Designing a nanobody against a Bacteroidota cupin domain-containing protein

Target, a cupin domain-containing protein from Bacteroidota: MRNLILTIGLFTTLMSGTAYAQQSGVTRTDLQRHTIEAAGYETIQARIDLEPGTSVGMHSHPGEEVIYVLEGIFEYQLEGEDPVILKAGEVLFVPAGKNHSAKNIGAVKASELATYIVRKDKPLLLFKK

Starting nanobody, numbered sequentially along its chain: QVQLVESGGGSVQAGGSLRLSCAASGVTSSIDLMGWFRQAPGKQREFVAAIYWSEGSTYYADSVKGRFTITRDNAKNTMYLQMDSLKPEDTAVYYCNARRKDSWGQVEQYWGQGTQVTVSS

Predicted starting complex, target first:
Amino acid sequence: MRNLILTIGLFTTLMSGTAYAQQSGVTRTDLQRHTIEAAGYETIQARIDLEPGTSVGMHSHPGEEVIYVLEGIFEYQLEGEDPVILKAGEVLFVPAGKNHSAKNIGAVKASELATYIVRKDKPLLLFKK
Amino acid sequence: QVQLVESGGGSVQAGGSLRLSCAASGVTSSIDLMGWFRQAPGKQREFVAAIYWSEGSTYYADSVKGRFTITRDNAKNTMYLQMDSLKPEDTAVYYCNARRKDSWGQVEQYWGQGTQVTVSS
Repeated sequence: MRNLILTIGLFTTLMSGTAYAQQSGVTRTDLQRHTIEAAGYETIQARIDLEPGTSVGMHSHPGEEVIYVLEGIFEYQLEGEDPVILKAGEVLFVPAGKNHSAKNIGAVKASELATYIVRKDKPLLLFKK
Repeated sequence: QVQLVESGGGSVQAGGSLRLSCAASGVTSSIDLMGWFRQAPGKQREFVAAIYWSEGSTYYADSVKGRFTITRDNAKNTMYLQMDSLKPEDTAVYYCNARRKDSWGQVEQYWGQGTQVTVSS
């Protein structure tokens, strides 16, 4: 009598877990990045979208940030300065290394266009603890 | 220049009400938004409520929604904050704020002197 060994192939399906550590209610869409004539600097442009009532905590950049509000209404806080409310079509200049935060104080999604003039090879975002 | 004068601050028990007023004077014709901010001891000034001056749309911080109501009287250049169901955490100096855009589109802000609100438990 010949023993037939039936090998049951076990297909292990790798389940991709959804990471729960992503920043809730804040979406960053990278638009463009270019080296500029100022040695050691680059320009970066991104769109930042905030759901109602969400915020980006205090942080800084290794260079200047120029903000144009695309839609909605934000509260901006530069450290050591009074807060400012800005709506669509309005602008803010953030000096190099200045800690600042942004909050959507409206009932709909708010968006800003951020243009950075920053040192290459440094982290774009440095969050304040 | 714009002058802002708050009034109506005081002390109340938790659950009580207060009404703040802010009268604007001076060069007010280009002010497009007015609002209330507050500052508790040792904290940064924080947003409370705002109202668009011409069309009357309102915005509120989440911590005050349903309890505070911002209104305006354009004829008197006066803004009000009705504060109901007050809590001890509402204790702060409340500042009137007004803003306009300059010729470059940048925002200029004006602030009142502040009025103290104290809510005891």

Every structure and outcome here is a computed prediction, and none comes from measurement.

1. What does Y59M do in the binder's CDR2 loop? Prediction: the candidate comes out ahead and becomes the template, the design on which further changes are made. Tyrosine rests against target I73 and G106, whereas methionine lies against target I73 and I105. A flexible, nonpolar side chain probably suits these isoleucines better.

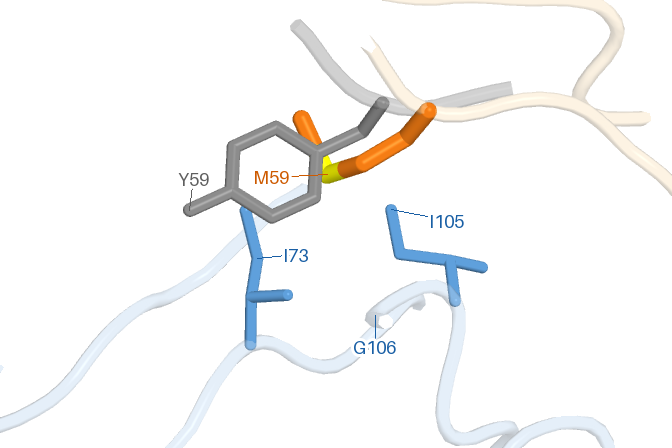
Y59M beside target I73, I105 and G106, with the old side chain gray, the new one orange and target residues blue. Throughout, dashed lines are the polar contacts of just the one model drawn; the text follows the consensus of the predictions, so the two can differ.

2. How does Y52D, also in CDR2, fare? Prediction: binding is essentially unchanged, so the template keeps Y52. Packing against target K87 gives way to a salt bridge with the same lysine. The charge pair may only repay the lost packing and the cost of taking aspartate out of water.

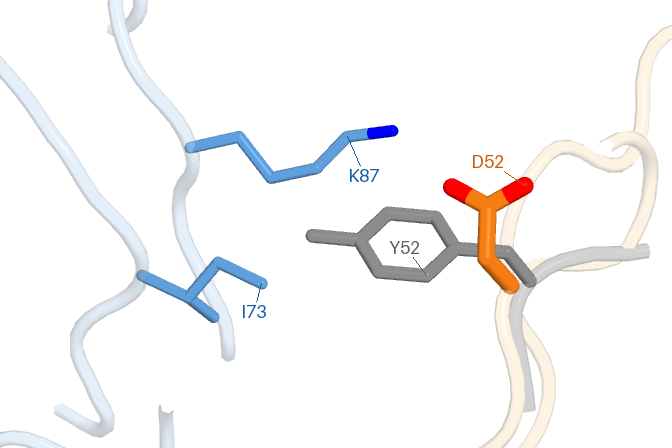
Y52D with target I73 and K87.

3. What follows from G105K in the binder's CDR3 loop? Prediction: the change is damaging and is dropped. Glycine grazes target E90 and V91, but lysine finds no lasting partner, even with that glutamate nearby. An opposite charge in the neighborhood does not guarantee a salt bridge.

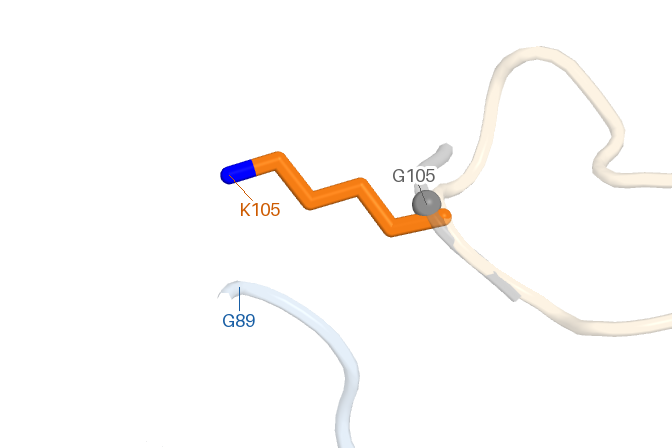
G105K with target G89.

4. What if CDR1 and CDR3 change together, in L33F+G105Y? Prediction: this candidate falls far behind the template. Phenylalanine keeps leucine's contact with target I85 and adds target I73, while tyrosine only brushes target V91 and loses glycine's light touch on target E90. These contacts do not explain so large a loss, and neither change can be blamed alone.

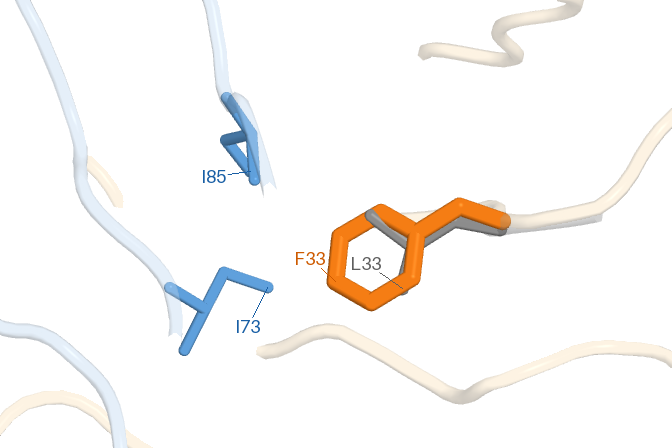
L33F with target I73 and I85.

5. Does Y52N make a difference? Prediction: it is tolerated, with no gain, and the template stays. Asparagine only skims target K87, where tyrosine lies against it, which suggests that the ring's packing contributes little.

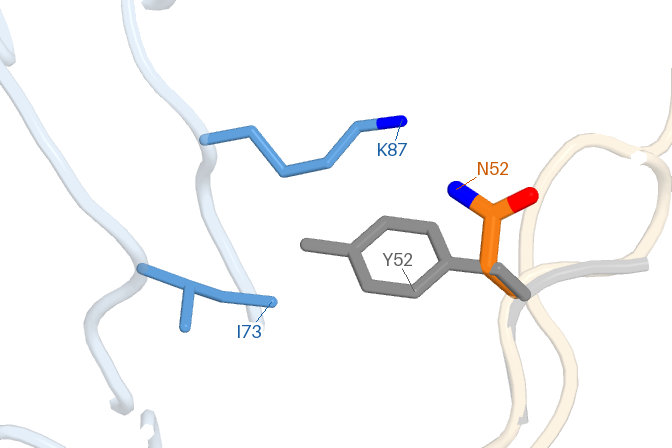
Y52N with target I73 and K87.

6. How does the complex respond to Q109Y in CDR3? Prediction: it is strongly destabilized. Both side chains pack against target V84, but the hydrogen bond moves from the backbone of target P83 to that of target I85, and binder V107 loses contact with target L86. The ring may disturb the neighboring fit by more than its new bond is worth.

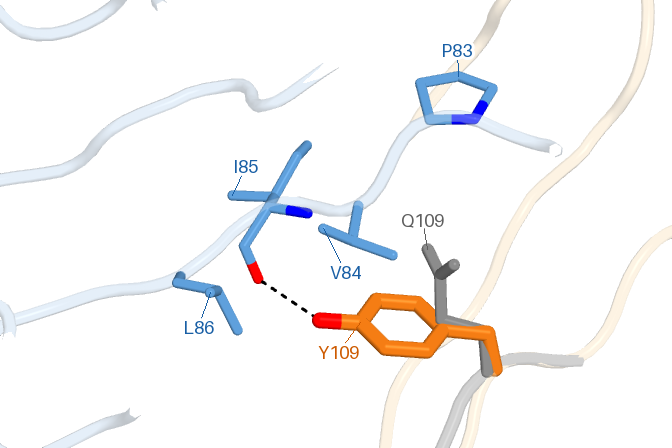
Q109Y with target P83, V84, I85 and L86.

7. What comes of D32E, which lengthens an acidic side chain in CDR1? Prediction: binding is reduced. Aspartate forms a salt bridge with target K87 while sitting near the like charge of target E90. Glutamate loses the attraction and keeps the likely repulsion. Elsewhere, binder K101 comes near the positive target K87, and binder W111 loses its hydrogen bond to target D82.

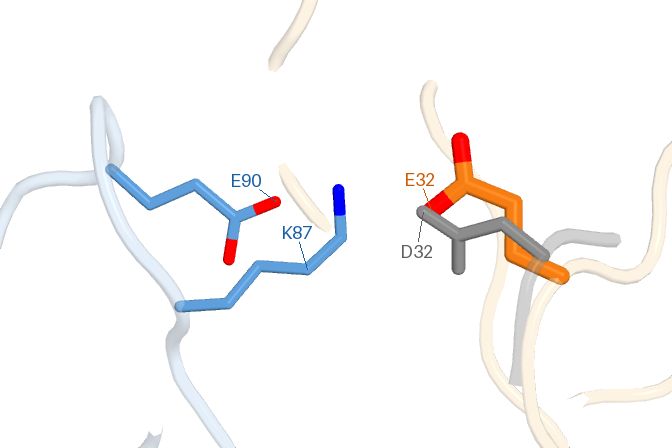
D32E with target K87 and E90.

8. Where does L33N leave the binder? Prediction: it comes out far behind. Leucine sits against target I85, whereas asparagine, similar in size but polar, makes no stable contact. The position appears to depend on nonpolar packing.

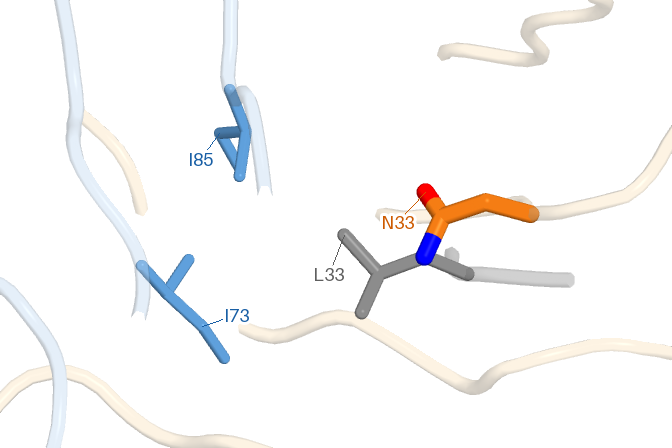
L33N with target I73 and I85.

9. What is the effect of R99N in CDR3? Prediction: the change is advantageous, and the template now carries Y59M+R99N. Asparagine preserves arginine's hydrogen bond to the backbone of target I85. It gives up a salt bridge with target E90 but also removes a positive charge from beside target K87. Meanwhile, binder L33 gains packing against target I73, and binder Q106 against target V91. Less repulsion and a closer fit plausibly outweigh the lost bridge.

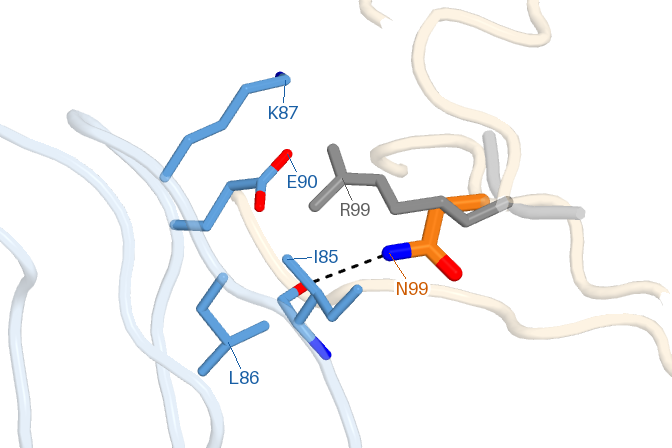
R99N with target I85, L86, K87 and E90.

10. How does G105V perform on this template? Prediction: binding is sharply reduced. Binder G105 now shares a backbone-to-backbone hydrogen bond with target V91. Valine leaves only a glancing contact there, and binder L33 parts from target I73. The bond may require a backbone shape or close approach that glycine allows most easily.

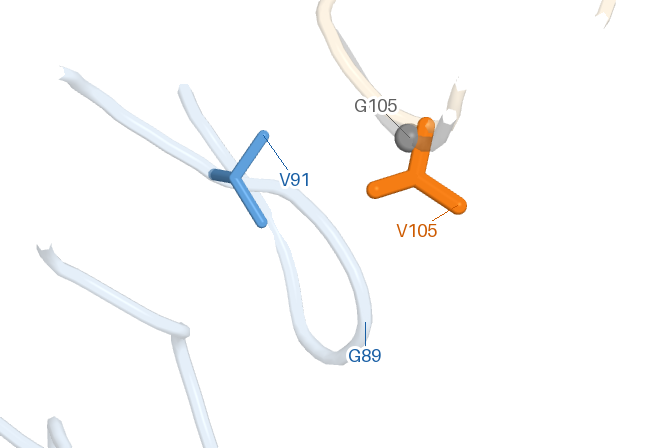
G105V with target G89 and V91.

11. What happens with Q109A? Prediction: the change is severely damaging. Alanine keeps neither the hydrogen bond to the backbone of target P83 nor the packing against target V84, and the binder shifts on the target. Taken with the tyrosine result, this suggests that glutamine's slender reach and polar tip help set the binder's position.

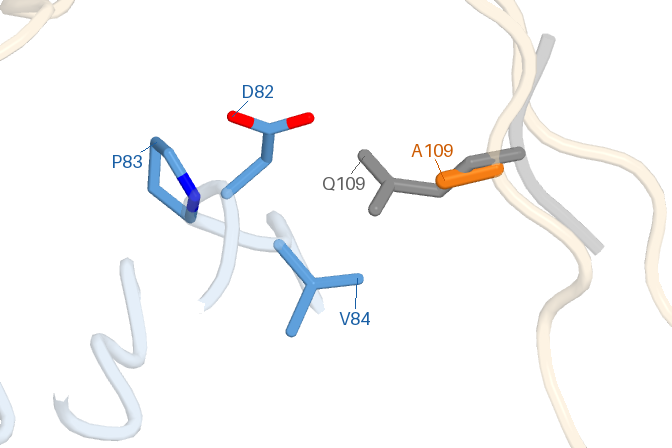
Q109A with target D82, P83 and V84.

12. How does G105I compare with the template? Prediction: it trails by a wide margin. Isoleucine does pack against target V91, but the backbone hydrogen bond disappears, as does the contact of binder Q106 with that valine. Added nonpolar surface seems a poor substitute for the loop's original fit.

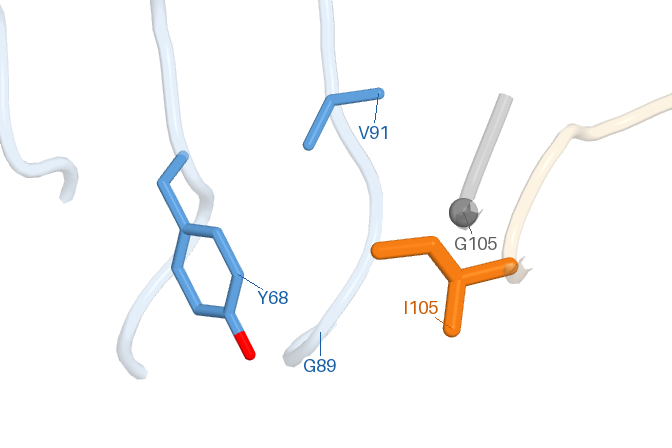
G105I with target Y68, G89 and V91.

13. What does L33P do in CDR1? Prediction: it destabilizes the complex. Leucine's packing against target I73 and I85 vanishes, and proline holds no contact of its own. Binder N99 also loses its hydrogen bond to the backbone of target I85. Binder D32 is no longer close to target E90, but that relief is apparently too small to compensate.

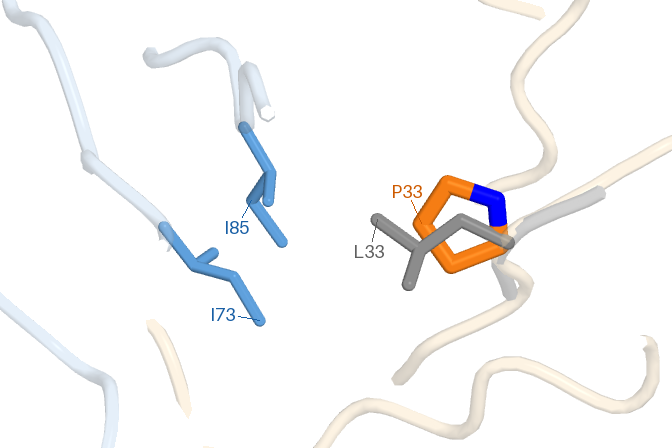
L33P with target I73 and I85.

14. What results from pairing CDR2 and CDR3 changes in Y52L+K101A? Prediction: binding is improved, and both changes enter the template. Binder position 52 trades contact with target K87 for target I73, a natural partner for leucine, although binder L33 lets go of that isoleucine. Alanine rests against target E90 as lysine does, without the positive charge. Either change, or both, could account for the gain, since neither is tried alone.

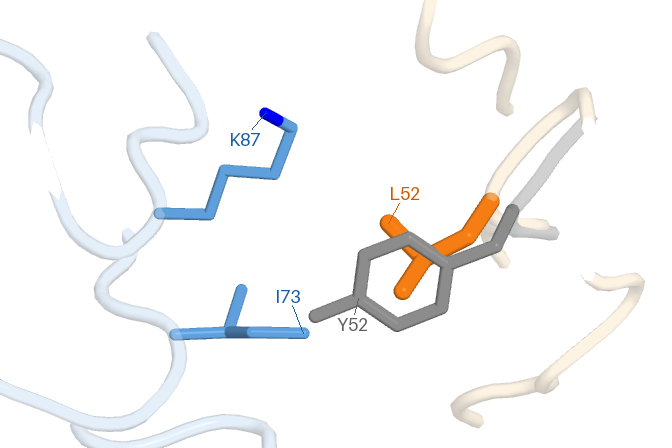
Y52L with target I73 and K87.

15. Does W104F in CDR3 alter the picture? Prediction: the candidate comes out level, and the template keeps W104. Either ring makes only faint contact with target V91, so there is probably little to lose by shrinking it.

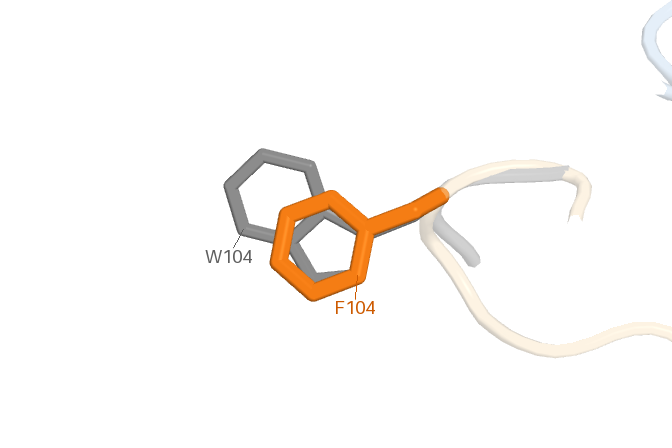
Close-up of the binder change W104F.

16. How does L33G+G105D turn out? Prediction: it is highly damaging. The template has L33 against target I85 and G105 hydrogen-bonded to target V91, but the candidate cannot be placed reliably on the target, so its contacts are unknown. Losing those interactions is a plausible cause, though the share of each change cannot be separated.

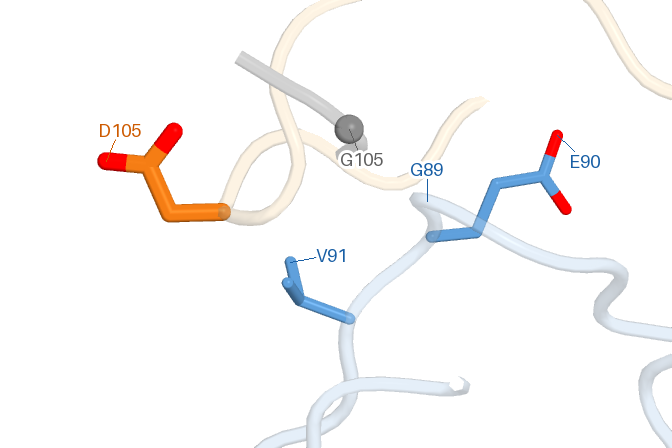
G105D, laid onto the template's pose, with target G89, E90 and V91.

17. What about W104M? Prediction: binding is about the same, and the change is not kept. Tryptophan lightly touches target V91, and methionine lightly touches target G89 and V91. An aromatic ring appears unnecessary at this peripheral position.

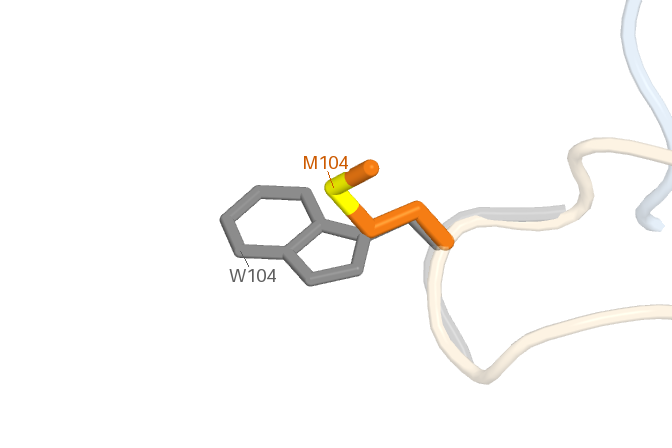
Close-up of the binder change W104M.

18. What does M59L do in CDR2? Prediction: the change is tolerated, and the template retains M59. Leucine meets target I73 and I105 just as methionine does, suggesting that either nonpolar chain can cover this patch.

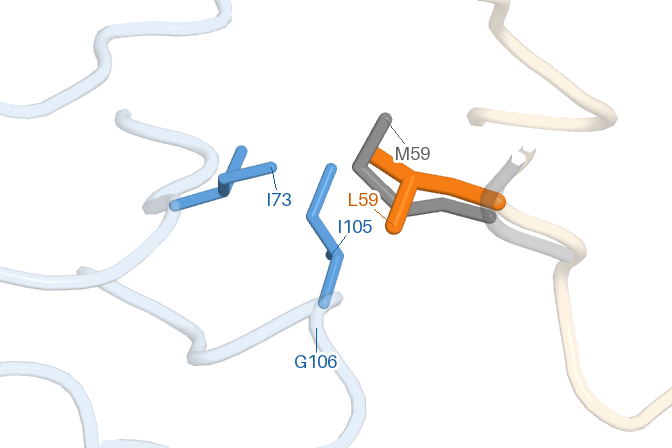
M59L with target I73, I105 and G106.

The best design overall is candidate 14, which carries Y52L+Y59M+R99N+K101A. It comes out far ahead of the starting nanobody in the prediction, and its interface is modelled with confidence.

Final sequence: QVQLVESGGGSVQAGGSLRLSCAASGVTSSIDLMGWFRQAPGKQREFVAAILWSEGSTMYADSVKGRFTITRDNAKNTMYLQMDSLKPEDTAVYYCNANRADSWGQVEQYWGQGTQVTVSS

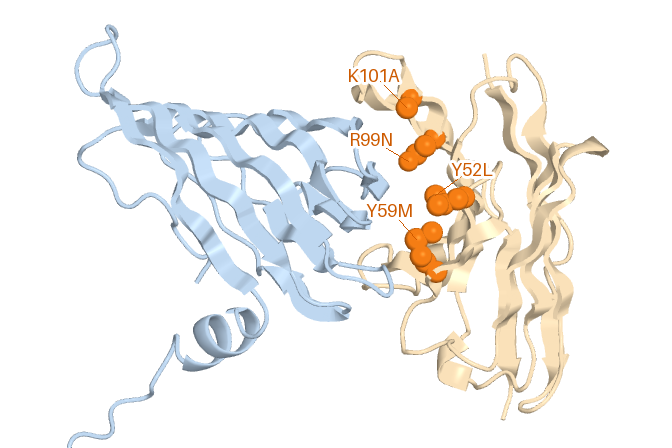
The whole final complex, with the target pale blue, the binder pale orange and side chains that differ from the start as orange spheres.

Against this target, the predictions favor nonpolar, nonaromatic loop residues over the isoleucines: binder L33 on target I85, and methionine or leucine at binder position 59 on target I73 and I105. Binder L52 joins this patch and is favored together with A101, though position 52 also accepts polar residues. The binder's framework, which no candidate alters, extends the modelled interface, with F37 and F47 on target I85, and R45 and W111 on target D82 and P83.

The predictions also favor hydrogen bonds to the target's backbone: binder N99 to target I85, binder Q109 to target P83, and the backbone of binder G105 to target V91. Near target K87 and E90, they prefer aspartate over glutamate at binder position 32, and neutral asparagine over arginine at 99.

The binder changes to avoid, by these predictions, are adding a side chain at G105, putting asparagine or proline at L33, and replacing Q109 with something as small as alanine or as bulky as tyrosine. Binder position 104 offers more freedom, with tryptophan, phenylalanine and methionine expected to serve about equally well.